The surface this binder covers is a helix and the loops beside it, on one face of a thioredoxin-like fold domain-containing protein from unclassified Chloroflexota. The binder is an antibody Fv, a heavy-chain and a light-chain variable domain. Every complex here is a predicted structure and every verdict on binding is computed from it, not measured.

Target sequence: MEIKILCYRTPVCYSVWRVVQQAINQLSPQFPDADITINMIKDSTEIAKYTHNLLLPSLVINEKLICSGHIPSNEEVVAWLQVALATSGYQPVAMNG

Starting binder, heavy-chain then light-chain: VH: QVQLVQSGAEVKKPGSSVKVSCKASGGSLSNSGISWVRQAPGQGLEWMGWILPIYGKANYAQKFQGRVIITADESSNTAYMELNSLKSEDTAVYYCAKEADFYYDDSGFNYDDALDIWGQGTMVTVSS VL: DIVLTQTPLSLPVSLGDQASISCRSSQSLLDGDGNYYLHWYLQKPGQSPKLLIYKVSNRDSGVPDRFSGSGSGTDFTLKISRVEAEDLGVYFCSQTDEDLRTTFGAGTKLELK

Modelled complex:
């Protein structure tokens, strides 16, 4: 599963990266076998394949544009990753609180 | 409003090291970058490097690569700059400075990366 | 590294004069997002630098409207319509690239004749 963060300015990129990494860490016990790759995409030509330049920062999961024009909340990213992991064939394991 | 308070002046011998602290109050160092900038007596401003405290990622000016270590401790809301192998030309005032936070308005997402909050400066004197 | 060249390095004025300071970069400062990350700072004697104008033309909070910035590409200008005593000091332009690697101009000292 591949996650792309579309952004121009590095601190914006890392702000989105933080939320995504926190969501991955929260889901890791439920999806221990998931192979998740995060890439920061700063090249305008590559960004244009997914969205208009003015709609940044943006988040792409498995080649689908999921969020644009804002830094997502932790809860949003957790929900999106749960759906994407299930769609990719990963099954959650039961976790005790 | 955020304030940056730096550690006090230091006198050092050549070949030693100095570690300057920069504590934020009135706000978090969350998504803001912290730069270190120095100014030798009678000279201009010289950027040394930058850290994003929440991620611990640092980037350094070429001139200081290998001699400077910039770190942050999110739990104490404090950034640090350590300069090693001090020479007399390292005598300067050392500033920490914080970028403005991102915000949203009618035009959407905005990030102004100007250094909007500066510490009071720390004089480091290197003499034998 | 991007080099910023400020002119003049010294600008003697009388109070009430108009002042103009140039900052030229070694390459275009246009970012991929369409902005110019070119900023101006004022350092008064014995003080830390203070942000004056960010992204070419935006005044920081509390900065009087007698200060204005303009420019694009490689050529940028700071103007003061009527110099007051509190405006004396050293003005620095700066640029920040997409990785926040920063360079400063050498400074322009605004001083009384």
């Amino acid at each position: 599963m591949e996650i792309k963060i579309l952004c121009y300015r590095t601190p914006v990129c890392y702000s989105v990266w933080r939320v995504v990494q926190q969501a991955i860490n929260q889901l890791s016990p439920q999806f221990p076998d998931a192979d998740i790759t995060i890439n920061m995409i700063k090249d305008s030509t590559e960004i244009a394949k997914y969205t208009h330049n003015l709609l940044l920062p943006s988040l792409v999961i498995n080649e689908k544009l999921i969020c644009s024009g804002h830094i997502p909340s932790n809860e949003e990213v957790v929900a999106w990753l749960q759906v994407a992991l299930a769609t990719s064939g990963y099954q959650p394991v039961a976790m005790n609180g | 409003q955020v304030q940056l308070v730096q550690s006090g002046a230091e006198v050092k011998k050549p070949g030693s090291s100095v570690k300057v602290s920069c504590k934020a109050s009135g706000g978090s160092l969350s998504n803001s970058g912290i730069s270190w900038v120095r100014q030798a007596p009678g000279q201009g401003l010289e950027w040394m490097g930058w850290i994003l405290p929440i991620y611990g990622k640092a980037n350094y000016a070429q001139k200081f690569q290998g001699r400077v270590i910039i770190t942050a401790d999110e739990s104490s809301n404090t950034a640090y700059m350590e300069l090693n192998s001090l020479k007399s030309e390292d005598t300067a005032v050392y500033y920490c400075a914080k970028e403005a936070d991102f915000y949203y308005d009618d035009s959407g997402f905005n990030y102004d990366d100007a250094l909007d909050i500066w510490g009071q400066g720390t004089m480091v004197t290197v003499s034998s | 590294d991007i080099v910023l060249t400020q002119t003049p390095l010294s600008l003697p004025v009388s109070l009430g004069d108009q002042a103009s300071i140039s900052c030229r970069s070694s390459q275009s400062l246009l970012d991929g997002d369409g902005n110019y990350y070119l900023h101006w700072y004022l350092q008064k004697p014995g003080q830390s630098p203070k942000l004056l104008i960010y992204k070419v033309s935006n005044r920081d909070s509390g900065v009087p409207d007698r200060f204005s910035g303009s420019g694009s590409g490689t050529d940028f200008t700071l103007k003061i319509s009527r110099v007051e005593a509190e405006d004396l000091g050293v003005y620095f332009c700066s640029q920040t690239d997409e990785d926040l690697r920063t360079t400063f101009g050498a400074g322009t000292k605004l001083e009384l004749k």

Residues are numbered sequentially along each chain. On the target, the helix offers P11, V12, Y14, S15, W17 and R18. The loops add Y8, R9, K42, L56, P57, G69, H70 and I71. It is a greasy, partly aromatic surface edged with positive charge. In the starting model, the heavy-chain covers the helix and the 57 and 69–71 loops, while the light-chain sits over R9, T10 and K42. This design is the first baseline, and each step makes its swaps on the baseline of the moment.

The first step combines heavy-chain Y55K, Y104A and F109Y with light-chain E98I. The result is a poorer predicted binder, so the baseline stays. In the baseline, heavy-chain Y55 hydrogen-bonds to the backbone of target Y14, S15 and R18, Y104 rests on H70 and bonds to the backbone of I71, and F109 fills a spot between V12, P57 and I71. Light-chain E98 holds T10 through its own backbone. The variant's pose is too uncertain to read new contacts, but alanine at 104 is probably too small to replace what tyrosine does there.

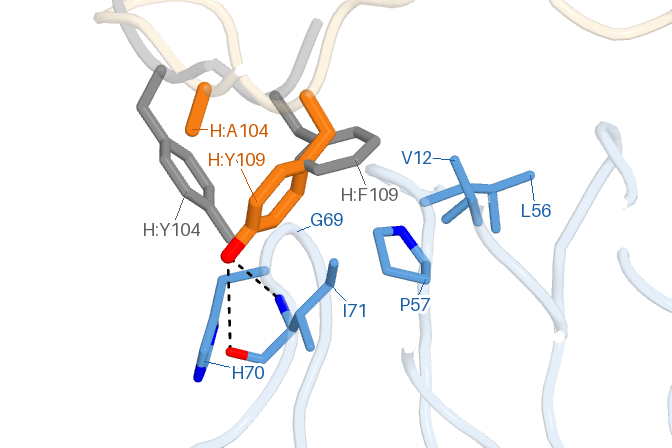
Heavy-chain F109Y and Y104A near target V12, P57, H70 and I71, with the old side chains gray, the new ones orange and the target's residues blue. Each close-up shows one of several predicted models, with close polar atoms joined by dashes; the text counts only contacts that most of the models share.

Next come heavy-chain Y55L and K57Y with light-chain D31Q and G32E. Together they make a poorer predicted binder, and the baseline is kept. Heavy-chain K57 lies against target Y14; light-chain D31 forms a salt bridge, a pairing of opposite charges, with R9; G32 only grazes Y8 and N53. The new contacts can't be trusted, though leucine at 55 has no hydroxyl and so likely gives up the hydrogen bonds to the helix.

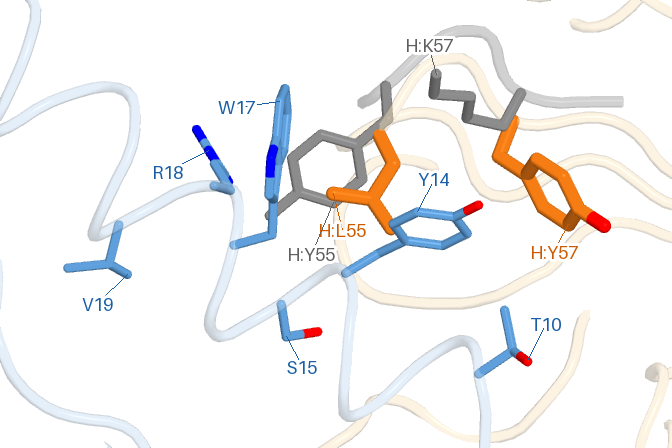
Heavy-chain Y55L and K57Y, laid onto the earlier pose, beside target Y14, S15, W17 and R18.

Step three tries heavy-chain Y55F with light-chain G32S and L100D. This is a far poorer predicted binder, and the baseline holds. Phenylalanine keeps the ring of Y55 but lacks its hydroxyl, which may cost the hydrogen bonds to the helix. Light-chain L100 normally covers target P11, and aspartate brings a charge there. With no reliable pose, the shares of the three swaps can't be separated.

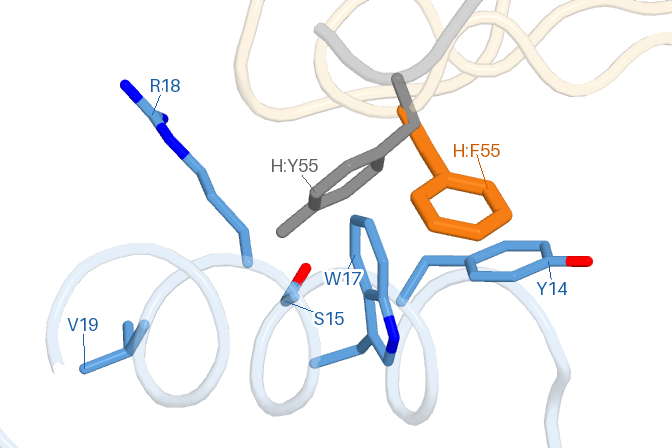
Heavy-chain Y55F, laid onto the earlier pose, beside target Y14, S15, W17 and R18.

The fourth step swaps four heavy-chain residues: N31K, L52M, K57F and F109R. It gives a poorer predicted binder; the baseline does not move. N31 hardly meets target R18, while L52 and K57 both lean on Y14. The likeliest trouble is at 109, where arginine would push a charge among the nonpolar V12, P57 and I71, though the model is too unsure to show it.

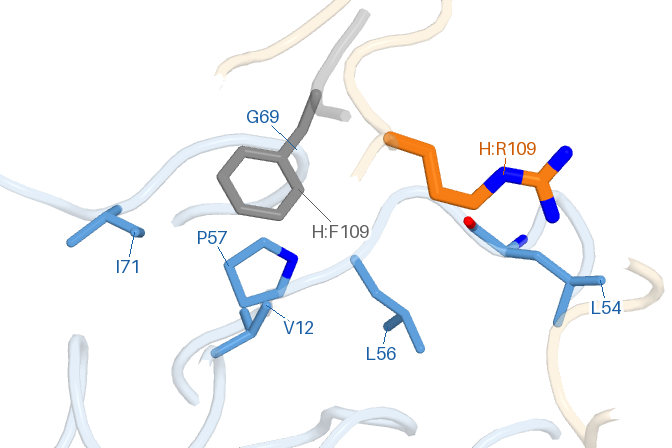
Heavy-chain F109R near target V12, L56, P57 and I71.

Heavy-chain Y104I now joins light-chain G32T and D99Y. The trio is a far poorer predicted binder, and the baseline remains. Light-chain D99 hydrogen-bonds to target T10 and forms a salt bridge with K42. Tyrosine carries no negative charge to pair with that lysine, a plausible part of the loss, but the new pose is not dependable.

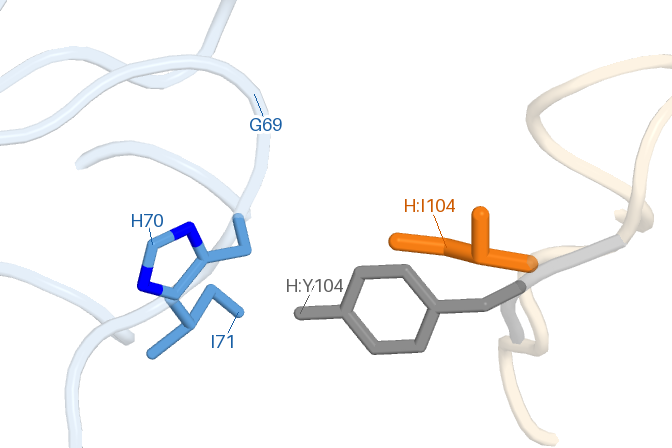
Heavy-chain Y104I, laid onto the earlier pose, near target G69, H70 and I71.

Step six makes three conservative swaps: heavy-chain G33A and light-chain E98D and T102S. The combination is a better predicted binder and becomes the baseline. Positions 33 and 102 have no steady target contact before or after. At 98, aspartate keeps the backbone bonds to target T10 and adds a salt bridge with K42, which may help. Elsewhere, heavy-chain Y111 gains R9, light-chain G32 gains a backbone bond to Y8, and heavy-chain W50 lets go of P11. No single swap can claim the gain.

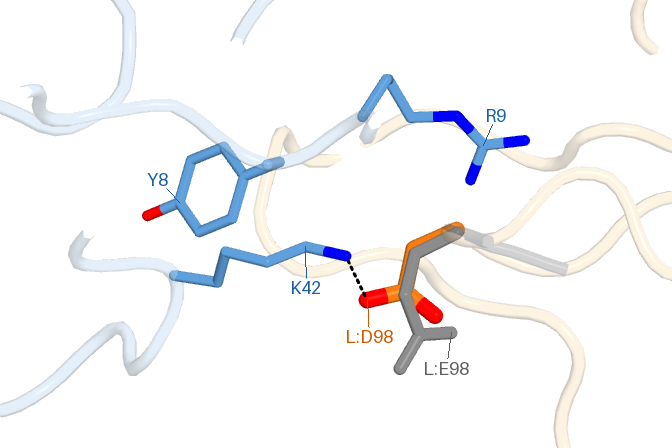
Light-chain E98D near target Y8, R9 and K42.

On this new baseline, step seven places heavy-chain Y55H and Y111V with light-chain D33E and Y37R. It is a far poorer predicted binder and is not carried forward. Heavy-chain Y111 had covered target R9, P11 and V12; light-chain D33 touched Y8, and Y37 lay on R9. Valine is much smaller than tyrosine and probably can't span the same patch, but no trustworthy pose shows what replaces these contacts.

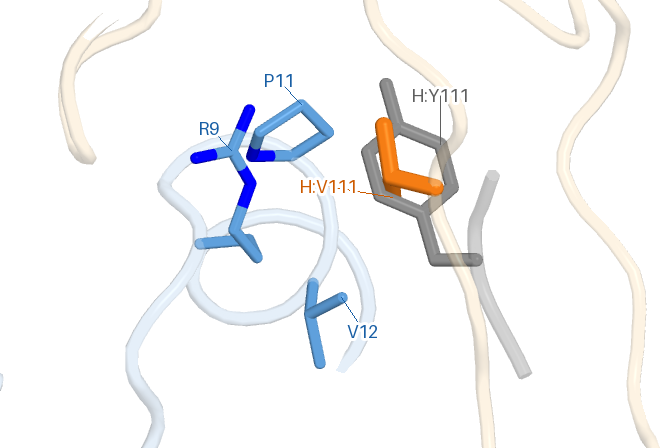
Heavy-chain Y111V near target R9, P11 and V12.

Step eight stays in the heavy-chain, with I54D, Y55E, F102I and Y111V. This is a poorer predicted binder, so the baseline stands. Here the new contacts are readable. D54 and E55 both form salt bridges with target R18, where I54 had made only nonpolar contact and Y55 had met Y14 alone. But I102 loses S15 and I71 while picking up P11, and V111 just grazes R9 and V12. The lost aromatic cover may outweigh the added charge pairs.

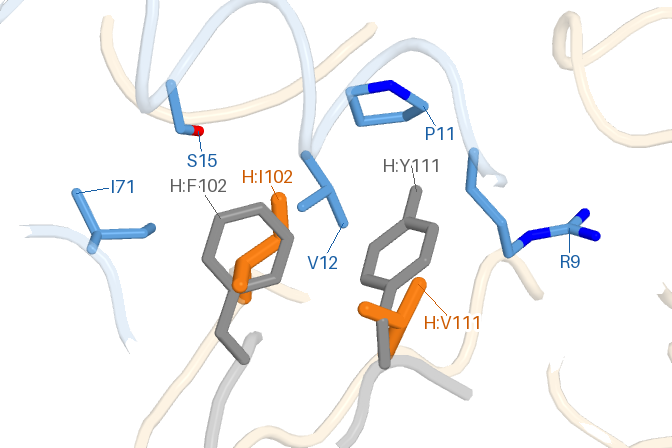
Heavy-chain F102I and Y111V near target R9, P11, V12 and I71.

The following step sets heavy-chain Y55R and F109Y beside light-chain D98E and L100D. It is about as good a predicted binder as the baseline, which is therefore retained. R55 still rests on target Y14, and Y109 keeps V12 and P57 but drops I71. Light-chain E98 loses its bonds to T10 and its salt bridge with K42, and D99 loses its ties to both residues. D100 trades P11 for a hydrogen bond to T10. Gains and losses perhaps cancel.

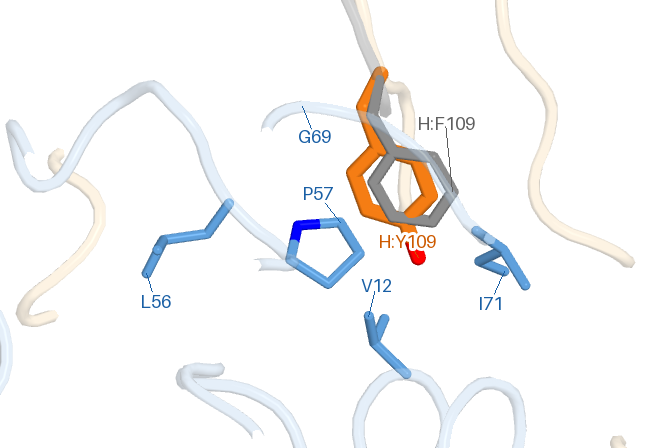
Heavy-chain F109Y near target V12, L56, P57 and I71.

Step ten pairs Y55R with Y104F and D113E, all in the heavy-chain. The outcome is a far poorer predicted binder, with no change of baseline. D113 forms a salt bridge with target R9, and glutamate keeps that charge on a longer side chain. F104 has no hydroxyl to bond with the backbone of I71, one possible cost. The pose is too doubtful to confirm either effect.

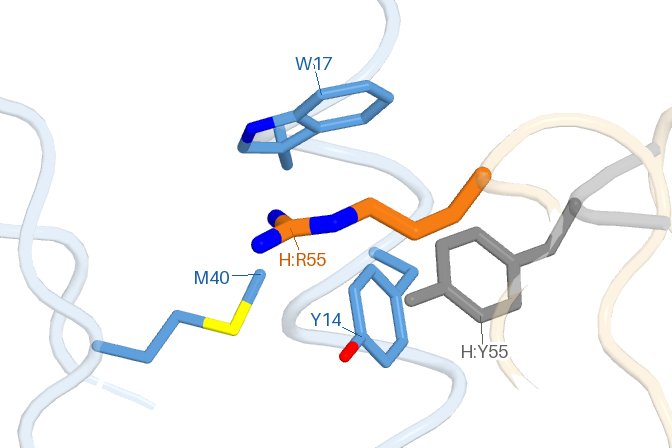
Heavy-chain Y55R near target Y14, W17 and M40.

Step eleven brings heavy-chain Y55H and Y104S together with light-chain G32D and D33E. Again the design is a far poorer predicted binder, and the baseline is unchanged. Serine at 104 is probably too short to cover target H70 as tyrosine does. Light-chain 32 and 33 both sit at Y8, but their new contacts are unclear.

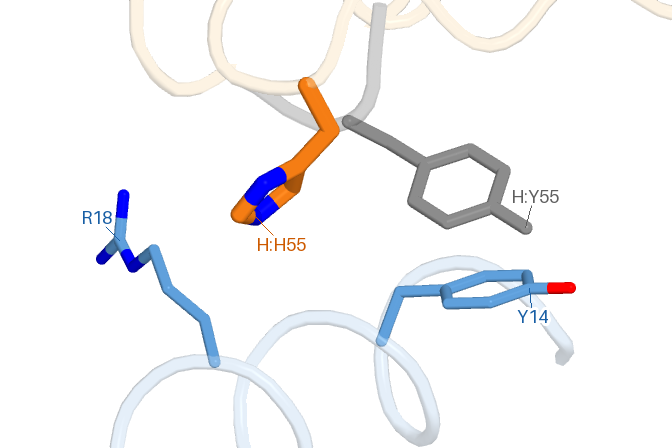
Heavy-chain Y55H, laid onto the earlier pose, near target Y14 and R18.

In step twelve the swaps are heavy-chain F102M, Y104A and Y111S plus light-chain Y37K. They yield a far poorer predicted binder, leaving the baseline as it was. Three of the four remove an aromatic ring from the heavy-chain, where F102 had covered target V12, S15 and I71, and the fourth takes one off R9. That loss of aromatic surface is the likely common thread, although the variant's own contacts can't be read.

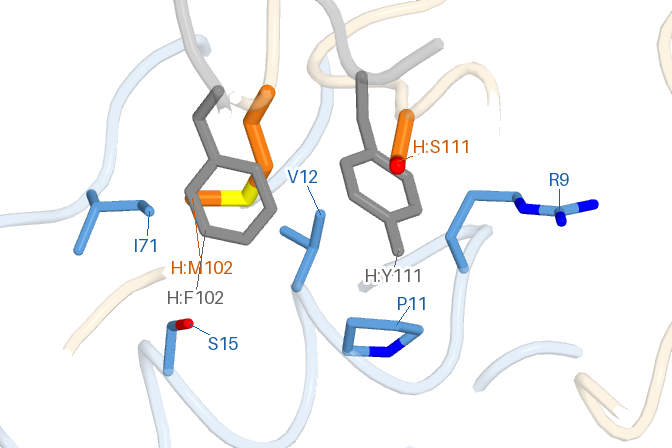
Heavy-chain F102M and Y111S near target R9, P11, V12 and I71.

Step thirteen adds aromatics instead: heavy-chain L29F, L52F and F109W, and light-chain D31Y. This is a far better predicted binder and the new baseline. F52 reaches target Y14 as well as P11. W109 holds P57 and I71 and hydrogen-bonds to the backbone of G69, at the price of V12. Heavy-chain Y55 regains R18 and a bond to S15. There are losses too: Y104 no longer meets H70 or I71, and light-chain Y31 gives up the salt bridge with R9. Larger aromatic side chains plausibly suit this nonpolar surface, but the four swaps can't be ranked.

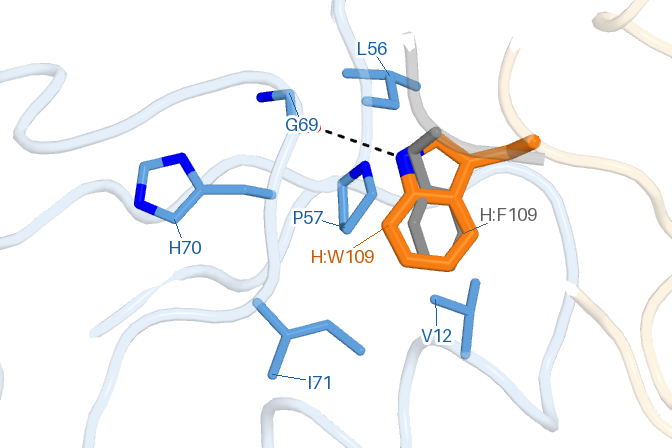
Heavy-chain F109W near target P57, G69, H70 and I71.

The next step is a single swap, heavy-chain D116G. Alone, it makes a far poorer predicted binder, and the baseline stays. D116 never touches the target, yet its neighbors in the loop suffer: F102 loses I71, W109 loses its bond to G69, and Y111 loses Y8. Glycine is the most flexible residue, so the loop may hold its shape less well.

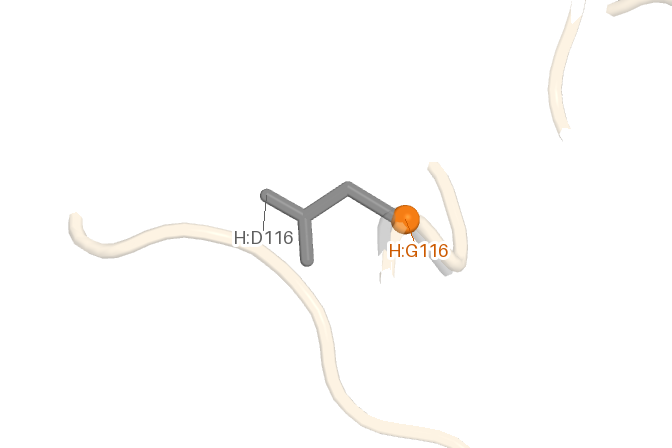
Heavy-chain D116G, with no target residue close enough to be drawn.

Another lone swap follows, heavy-chain E99Y. It is a better predicted binder and takes over as the baseline. Neither the old side chain nor the new one has a steady target contact, and no other contact changes, so the interface does not explain the gain.

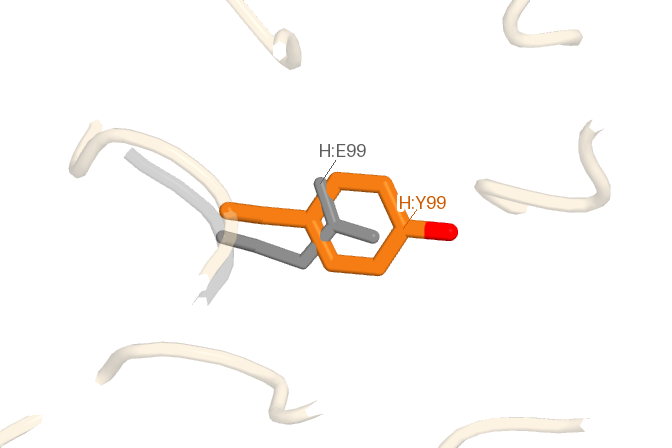
Heavy-chain E99Y, with no target residue close enough to be drawn.

Step sixteen joins heavy-chain I54L and Y55R to light-chain Y37D. The design is a far poorer predicted binder, and the baseline survives. In that baseline, I54 lies on target R18, Y55 spans Y14 and R18 and bonds to S15, and Y37 covers R9. Aspartate could attract R9 by charge, but it lacks the aromatic ring, which may matter more here. The pose is again unreliable.

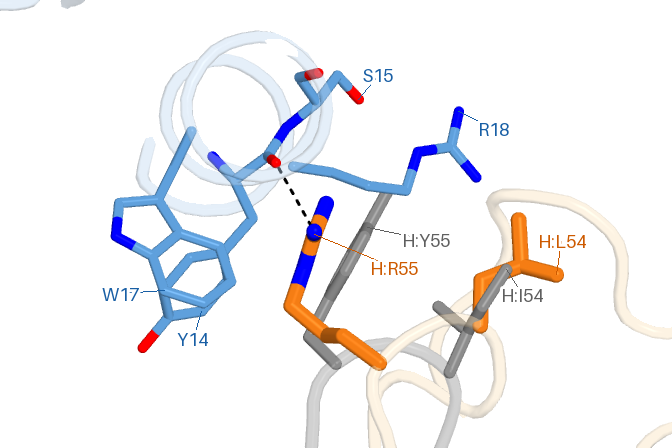
Heavy-chain Y55R and I54L near target Y14, S15, W17 and R18.

Step seventeen changes heavy-chain F102I, W109Y and Y111L along with light-chain D98W. It proves a far poorer predicted binder, and the baseline is kept. Light-chain D98 had its salt bridge with target K42 and backbone bonds to T10 and K42; tryptophan has no charge to offer that lysine, a likely loss. The heavy-chain swaps also shrink three aromatic contacts, and without a firm pose the blame can't be divided.

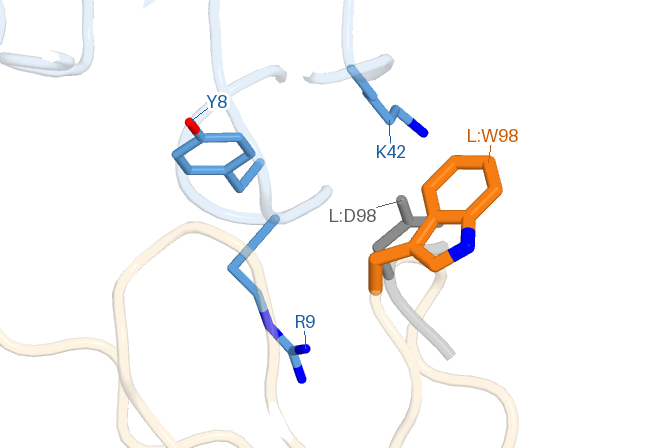
Light-chain D98W near target Y8, R9 and K42.

The best design overall is thus the one completed by E99Y. It is a far better predicted binder than the start, and its modelled interface is confident. It carries heavy-chain L29F, G33A, L52F, E99Y and F109W, and light-chain D31Y, E98D and T102S.

Final binder, heavy-chain then light-chain: VH: QVQLVQSGAEVKKPGSSVKVSCKASGGSFSNSAISWVRQAPGQGLEWMGWIFPIYGKANYAQKFQGRVIITADESSNTAYMELNSLKSEDTAVYYCAKYADFYYDDSGWNYDDALDIWGQGTMVTVSS VL: DIVLTQTPLSLPVSLGDQASISCRSSQSLLYGDGNYYLHWYLQKPGQSPKLLIYKVSNRDSGVPDRFSGSGSGTDFTLKISRVEAEDLGVYFCSQTDDDLRSTFGAGTKLELK

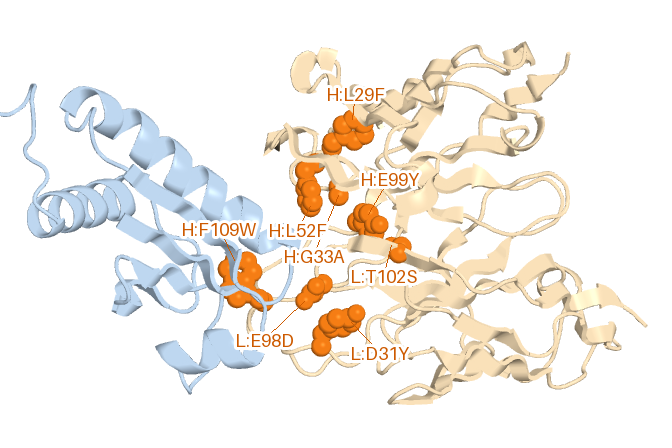
The whole final complex, target pale blue and binder pale orange, with the side chains that differ from the start as orange spheres.

What this target wants, as far as the predictions go, is an aromatic heavy-chain face over the helix and its neighboring loops. They favor F52 on P11 and Y14, F102 on P11 and V12, W109 on P57, I71 and the backbone of G69, and Y111 on Y8, R9 and V12. Every smaller replacement tried at 102 or 111 came in a poorer design, though always with other swaps. Tyrosine is the safest choice at 55: no replacement improved on it, and arginine there was once neutral and twice part of a large loss. Position 104 is less clear, since its swaps all sat in poorer designs, yet the best design does without its original contacts.

Around the positive residues, the predictions favor heavy-chain D113 at R9 and light-chain D98 and D99 at K42, with aromatic Y37 also on R9. Charge is not a universal remedy: new salt bridges to R18 did not rescue a design that lost aromatic contacts, and losing the one from light-chain D31 did not prevent a large gain. It seems wise to avoid arginine at heavy-chain 109, to leave light-chain G32 and D33 alone, and to keep heavy-chain D116. That last residue and E99Y, each tested singly, show that positions away from the target can still shift the prediction.